# Mutational analysis of a nanobody against a streptococcal PTS IIA subunit

The starting design was a 117-residue nanobody (VHH) modelled against PTS sugar transporter subunit IIA from *Streptococcus uberis*. All structures and binding effects described here came from computation, and none was measured. Residues are numbered sequentially along each chain, without an antibody numbering scheme.

Target sequence: MNLIKNIFSRNVETSKNKDFDIVSPIDGEILPLEFIHDDMFSKQLMGKTLAIKTIENKKVVVCSPVNGKLTTIFPSGHAFGITTDDGVETLVHIGINTVESEGEGFKILKKEYNRNIYIGEPIVEVNIEYLSQFYDLTIFVIVTNSNGKEINFKSPSFIKKEQSLLD

Starting nanobody: QVQLAESGGGLVQPGGSLRLSCSASGGISDIFAEGWYRQAPGKQRELVASIKLLFPERTNYADSVKGRFTISRDNVEKRVYLEMNNLKPEDTAVYYCNAITTRRQYWGQGTQVTVSS

A model of the two together, with the target as the first chain:
Amino acid sequence: MNLIKNIFSRNVETSKNKDFDIVSPIDGEILPLEFIHDDMFSKQLMGKTLAIKTIENKKVVVCSPVNGKLTTIFPSGHAFGITTDDGVETLVHIGINTVESEGEGFKILKKEYNRNIYIGEPIVEVNIEYLSQFYDLTIFVIVTNSNGKEINFKSPSFIKKEQSLLD
Amino acid sequence: QVQLAESGGGLVQPGGSLRLSCSASGGISDIFAEGWYRQAPGKQRELVASIKLLFPERTNYADSVKGRFTISRDNVEKRVYLEMNNLKPEDTAVYYCNAITTRRQYWGQGTQVTVSS
């Protein structure tokens, strides 16, 4: 039994929402979760998780995967959350253990709580060249509350920014 | 480094009440969720109650404790509470405080709750 998954036991309820979408915050490659060397992500402990490896070597701008409001931004810039108008909560977590950089390598571009955010809007700029010396910079898109929507992420493949992550 | 400490356990009669408290030492800047789990002898550890702190605050309860237990958090003191009312012998267990950050999961050492006449 996964005790952390019980915290988020609001499993995907059967609902059909053809207008709902979650898009890639970056250009990259969707990876199988079994390749991720961190239990918090590989076991989806914060919610349904999709992993994306950036194809950039110097810098990447991480964009909003959904339309909604900015309801979470960490001061370090390593993660941010957008809540859709219909209550889906999506967390974008940049790298593994990257909270430990204490903001080095991250530039927060949007930080006002509850501001309107649209798909593709830049949220955080990431210095890949610097941070990759210390951290795995795989980016995670995590649905921390599906609010009754069925979330089916694409299989591993290349993905472009703003392309849908849903099957 | 983070350490969690529980307090407030003890022996209580059926129908009684207890309040558990959990405090964290050390700074945590990335808490995702906090909660209470319990483990009775011979059973697996199970969720009792949780509070998700990212996004709007949300609570979740095991069906067996709904309406009797209440989880709450003092955001200033960063303490988590479990108010346990109308206690039953089936609530007898070691109760563990849990915290989940964006990086890792933390557990307390546990506090014994015994419901017996």

All three binder loops met the target. In CDR1, Asp30 lay against target Phe74, and Phe32 against Met46 and Thr144. In CDR2, Lys52 and Arg58 formed salt bridges with target Glu89, Leu54 rested on Phe74 and Leu91, and Phe55 covered Gly81, Glu89 and Thr144. In CDR3, Thr102 hydrogen-bonded to target His78, while Arg103 reached Asn97, Val99 and Glu100.

## Round 1: F55M

The CDR2 mutation F55M greatly improved predicted binding and was carried forward. The binder shifted, and Met55 traded the phenylalanine's contacts with target Gly81, Glu89 and Thr144 for a backbone hydrogen bond to Thr71 and packing against Tyr113. Binder Phe32 moved from Met46 to Phe74, and Leu54 left Phe74 and Leu91. A flexible hydrophobic chain may fit better than a rigid ring, although the rearrangement obscured the source of the gain.

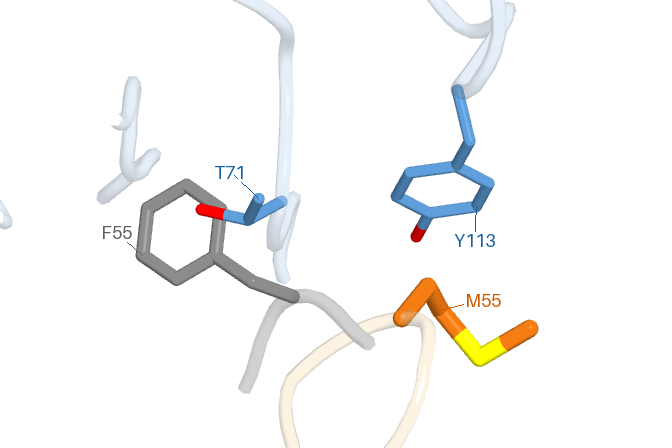
F55M near target Thr71 and Tyr113, with the old binder laid onto the new pose, the old side chain gray, the new one orange and target residues blue. Each close-up shows one of several predicted models, with close polar atoms joined by dashes; the text goes by what most predictions agree on, which may be fewer bonds.

## Round 2: L54Q

L54Q, in CDR2, ranked worse than the best design so far and was dropped. Leucine had rested against target Thr72, whereas glutamine lay against Thr71 and hydrogen-bonded to Glu89. The new bond probably did not repay the cost of removing water from an amide.

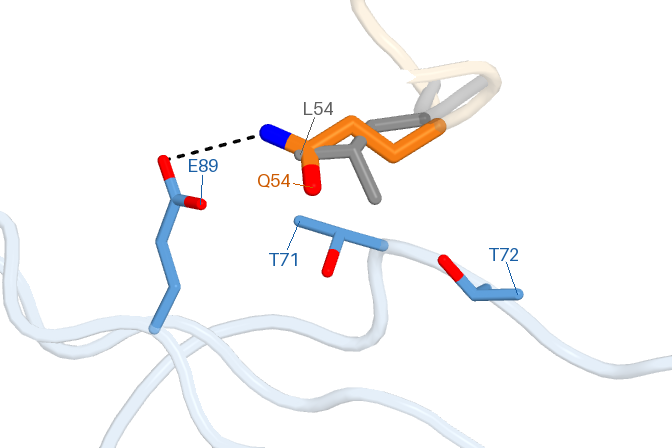
L54Q with target Thr71, Thr72 and Glu89.

## Round 3: K52T

Predicted affinity was much lower with K52T, and the CDR2 lysine was retained. It had formed a salt bridge with target Glu89 and a hydrogen bond to the Thr144 backbone. The variant could not be placed reliably, plausibly because threonine is uncharged and too short to reach these partners.

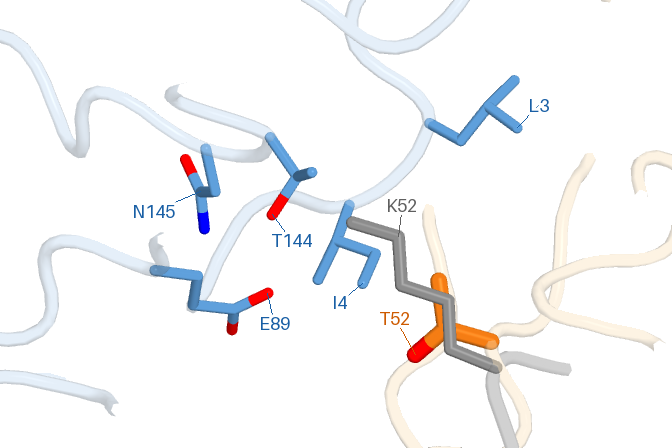
K52T with target Glu89, Thr144 and Asn145.

## Round 4: T102N

In CDR3, T102N was computed to be strongly unfavorable and was discarded. Threonine had fitted against target Phe74 and His93 while hydrogen-bonding to His78. No dependable pose emerged with asparagine, whose longer, more polar side chain may match neither the spacing nor the aromatic surroundings.

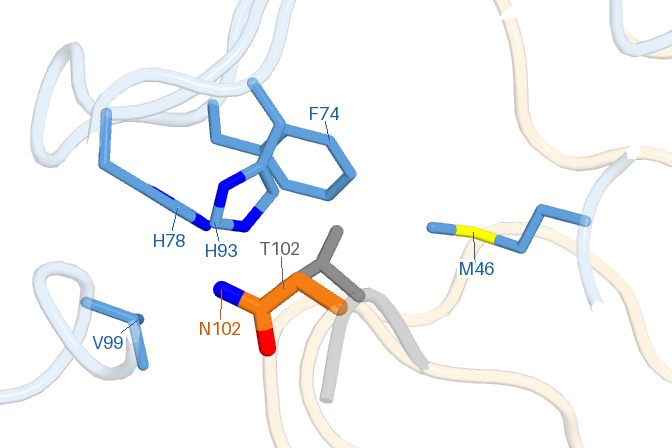
T102N, laid onto the earlier design's pose, with target Phe74, His78 and His93.

## Round 5: T102S

T102S also ranked far worse, so threonine stayed. Serine preserved the hydroxyl that could bond to target His78, yet the binder's placement became uncertain. Together, the two substitutions suggested that threonine's methyl group and branched shape mattered beside Phe74 and His93.

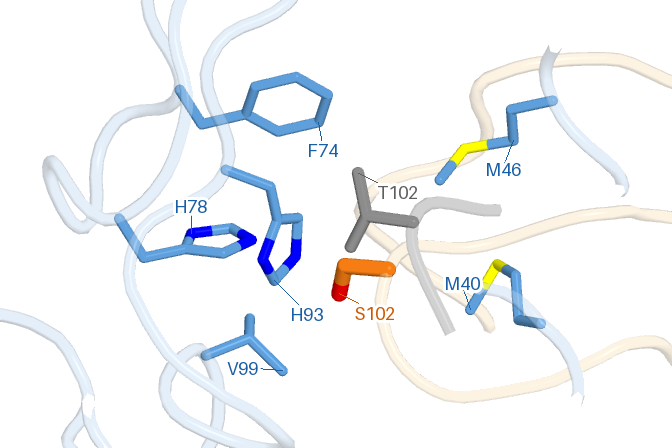
T102S with target Phe74, His78 and His93.

## Round 6: S29E

The CDR1 mutation S29E left predicted binding essentially unchanged and was not adopted. Serine had only grazed target Val99, and glutamate only grazed Phe74, as might be expected at a tolerant position on the rim.

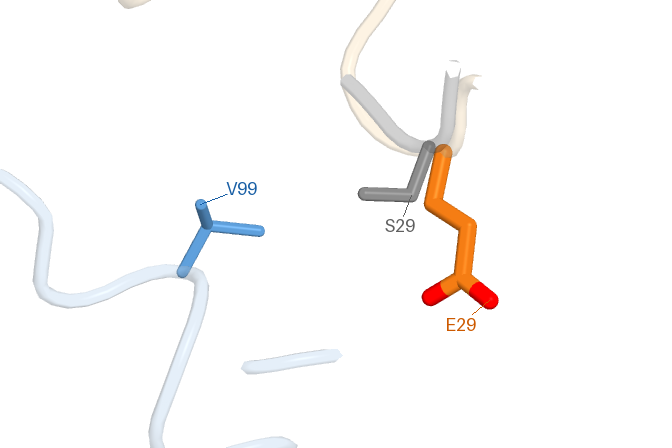
S29E with target Val99.

## Round 7: F32N

F32N, in CDR1, sharply reduced predicted binding and was rejected. The phenylalanine ring had lain against target Phe74 and Thr144, and its replacement left the complex without a well-defined arrangement. A small amide presumably could not supply the same nonpolar surface.

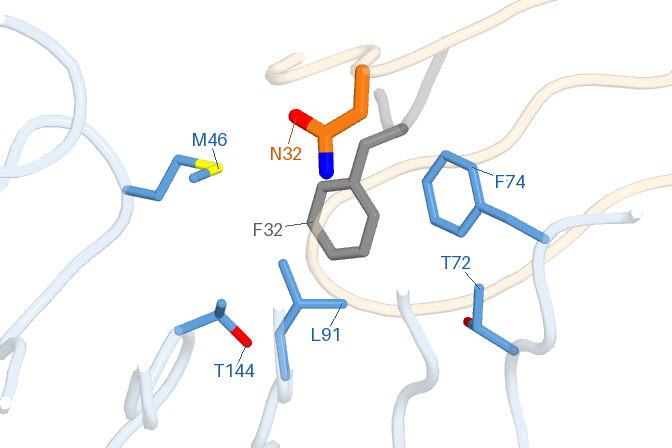
F32N with target Met46, Phe74 and Thr144.

## Round 8: P56S

Adding P56S in CDR2 was computed to be favorable, making F55M/P56S the best design so far. Proline had made no consistent contact, but serine hydrogen-bonded to target Glu89. Binder Phe32 returned from Phe74 to Met46, Leu54 moved from Thr72 to Leu91, Lys52 settled against Thr144, and Asp30 left Val99. Both the hydroxyl and the freer backbone may have contributed.

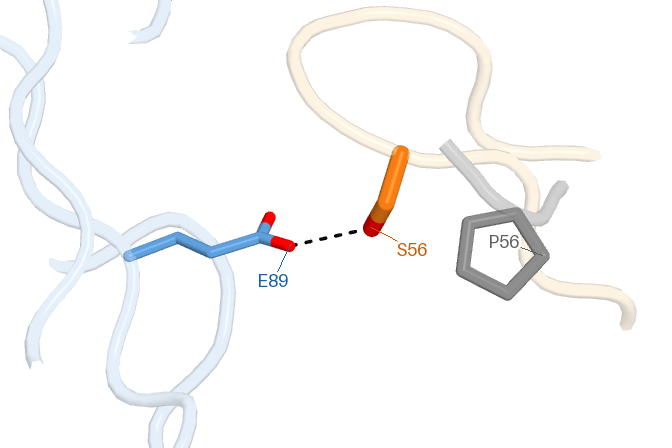
P56S with target Glu89, the old binder laid onto the new pose.

## Round 9: R103S

Predicted affinity was higher with the CDR3 mutation R103S, which was also kept. Arginine's hydrogen bond to target Asn97 gave way to light contacts with Asp38, Met40, His93, Asn97 and Val99. Neighboring binder Thr102 gained a hydrogen bond to His78 and a backbone bond to His93, although binder Gln105 lost contact with Leu45. The smaller residue may have let the loop sit more snugly.

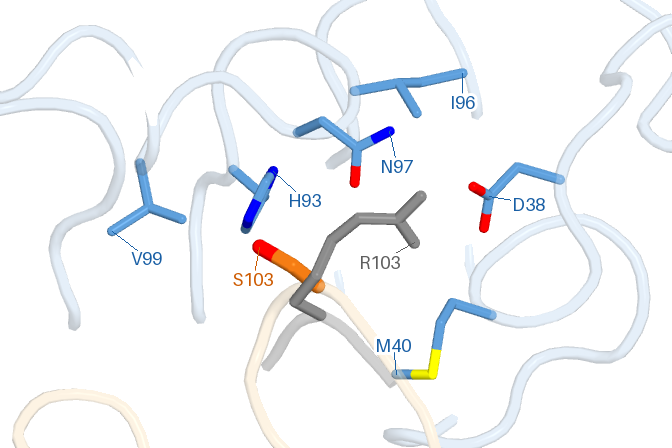
R103S with target Asp38, Met40, His93, Asn97 and Val99.

## Round 10: M55N

Introduced into F55M/P56S/R103S, M55N ranked far worse and was dropped. Methionine by then lay across target Gly81, Glu89, Thr90 and Thr144, whereas asparagine hydrogen-bonded to Thr71 and Thr72. The salt bridge to Glu89 passed from binder Lys52 to Arg58. The new polar contacts apparently could not replace methionine's packing and the lysine's pairing.

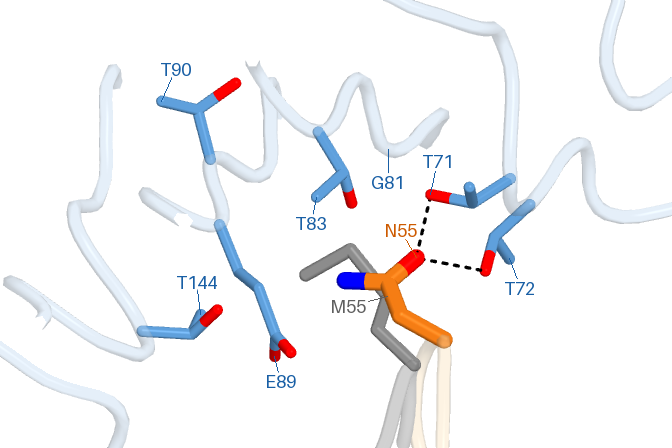
M55N with target Thr71, Thr72, Gly81, Glu89, Thr90 and Thr144.

## Round 11: S103G

S103G lowered predicted affinity substantially, and serine was retained. Of serine's light contacts with the target, glycine kept only those to Met40 and Asn97. So small a change did not explain the size of the loss, though glycine may have made CDR3 too flexible.

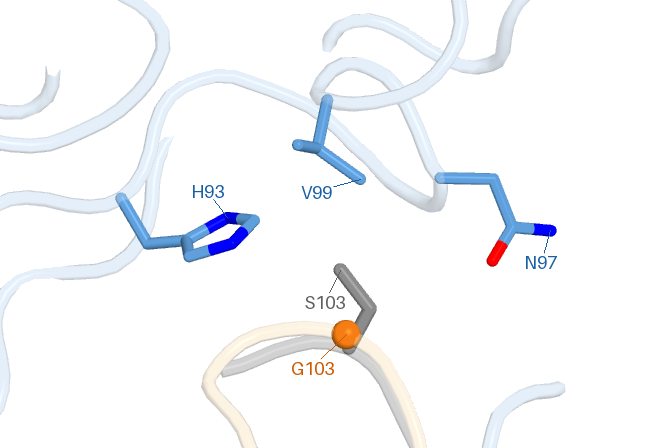
S103G with target His93, Asn97 and Val99.

## Round 12: L54K

Predicted binding was greatly reduced by L54K, which was discarded. Leucine had spanned target Phe74 and Leu91; lysine kept only Phe74, and binder Thr102 lost its backbone bond to His93. As with glutamine, a polar tip seemed ill suited to this position beside a hydrophobic patch.

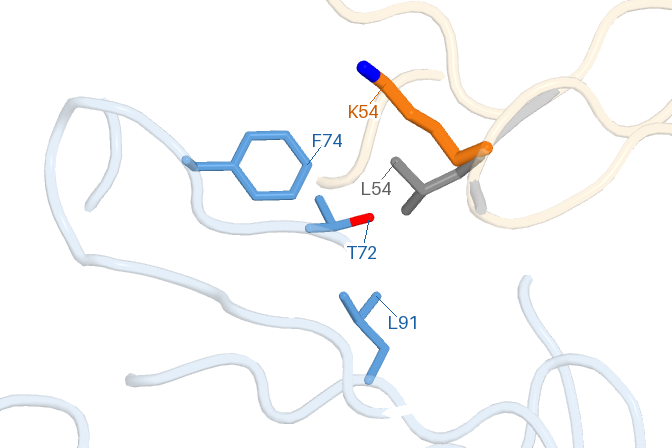
L54K with target Thr72, Phe74 and Leu91.

## Round 13: R58E

R58E, in CDR2, ranked about level with the best design so far and was not taken up. Arginine had lain against target Asn145 and hydrogen-bonded to it, while glutamate merely brushed it. Tolerance of a charge reversal implied that this contact contributed little.

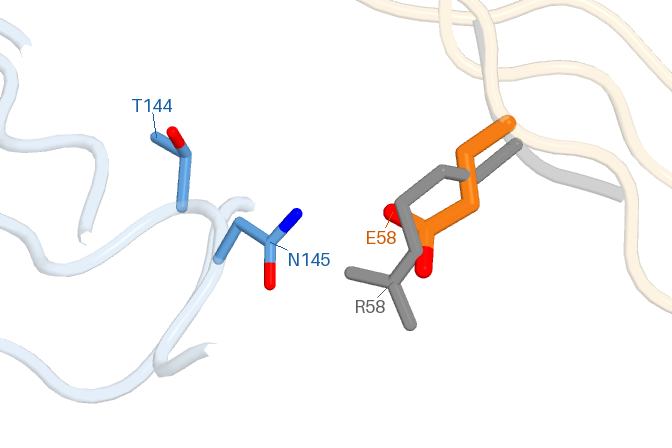
R58E with target Thr144 and Asn145.

## Round 14: R104H

The CDR3 mutation R104H was computed to be roughly neutral and was set aside. Both side chains skimmed target Met40 and Asn97, and histidine also approached Glu100, without forming any firm interaction.

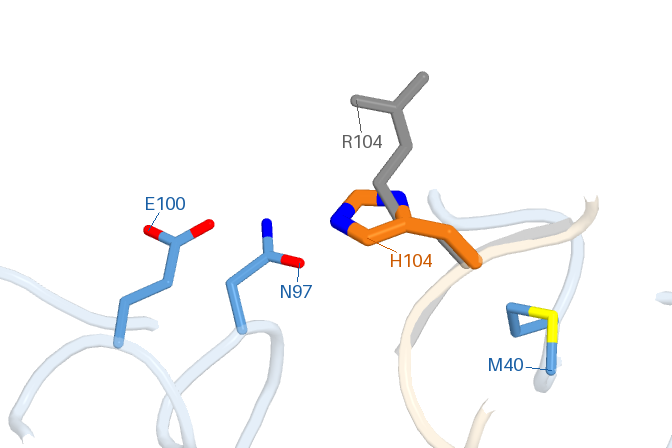
R104H with target Met40, Asn97 and Glu100.

## Round 15: R104V

With R104V, predicted binding was again about the same, and arginine remained. Valine kept only a glancing contact with target Met40. Neither charge nor length appeared important at this peripheral position.

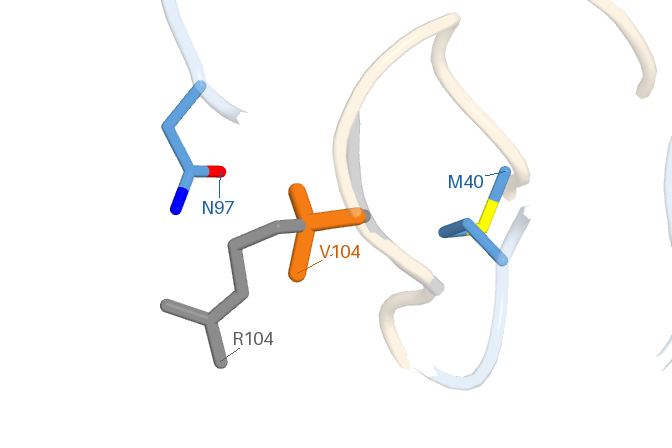
R104V with target Met40 and Asn97.

## Round 16: F32W

F32W was computed to be highly unfavorable and was rejected. Phenylalanine had sat against target Met46 and Thr144; tryptophan contacted Met40, Met46, Phe74, Leu91 and His93, and the binder moved. Binder Leu54 and Ile100 gained contacts with Met46, and Ile100 also with Leu45. However, Asp30 left Phe74, Thr102 left Met46, and the Lys52 salt bridge to Glu89 broke. The larger ring probably found its extra packing by displacing more valuable interactions.

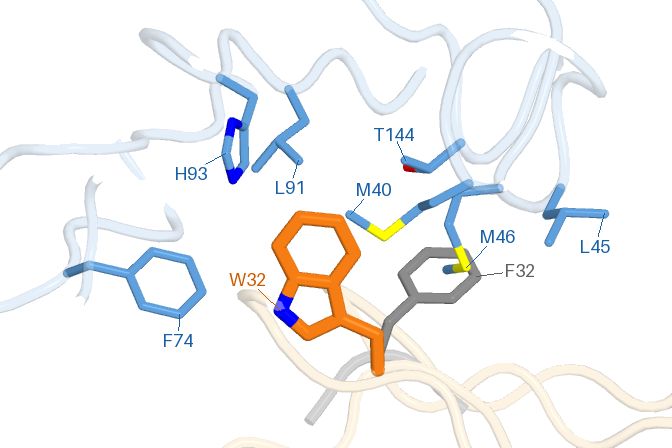
F32W with target Met40, Met46, Phe74, Leu91, His93 and Thr144.

## The final design: F55M/P56S/R103S

The best design overall carried F55M/P56S/R103S. It ranked far better than the start, and its interface was predicted with confidence.

Final nanobody: QVQLAESGGGLVQPGGSLRLSCSASGGISDIFAEGWYRQAPGKQRELVASIKLLMSERTNYADSVKGRFTISRDNVEKRVYLEMNNLKPEDTAVYYCNAITTSRQYWGQGTQVTVSS

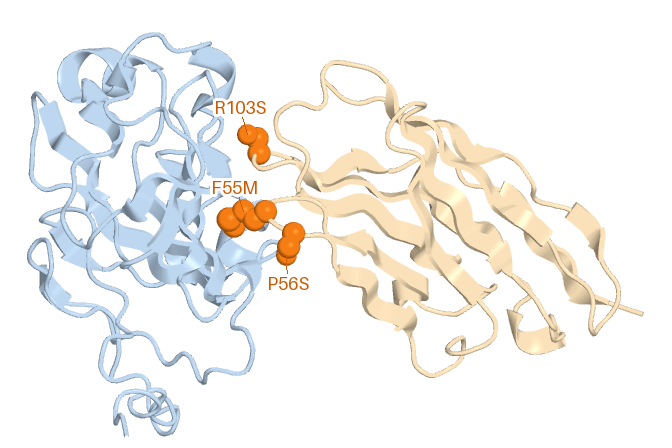
The whole final complex, with the target pale blue, the binder pale orange and the side chains changed by F55M/P56S/R103S as orange spheres.

## What the target wants from a binder

The predictions favored closely fitted hydrophobic side chains on the target surface formed by Met46, Phe74, Leu91 and Thr144. Binder position 32 was best served by phenylalanine, with both a small amide and a larger indole disfavored. Position 54 preferred leucine to polar or charged residues, and position 55 preferred methionine to phenylalanine or asparagine.

Polar contacts were favored at particular sites. Target Glu89 accepted a salt bridge from binder Lys52 and a hydrogen bond from Ser56. Beside target His78 and His93, the models preferred threonine at binder position 102 and, next to it, serine at 103 over either arginine or glycine. Binder positions 29, 58 and 104 tolerated the substitutions tried, without predicted gain.

The predictions argued against trading hydrophobic packing for new hydrogen bonds, altering Thr102 even conservatively, or disturbing the pairing of binder Lys52 with target Glu89, whose loss accompanied large falls in predicted affinity.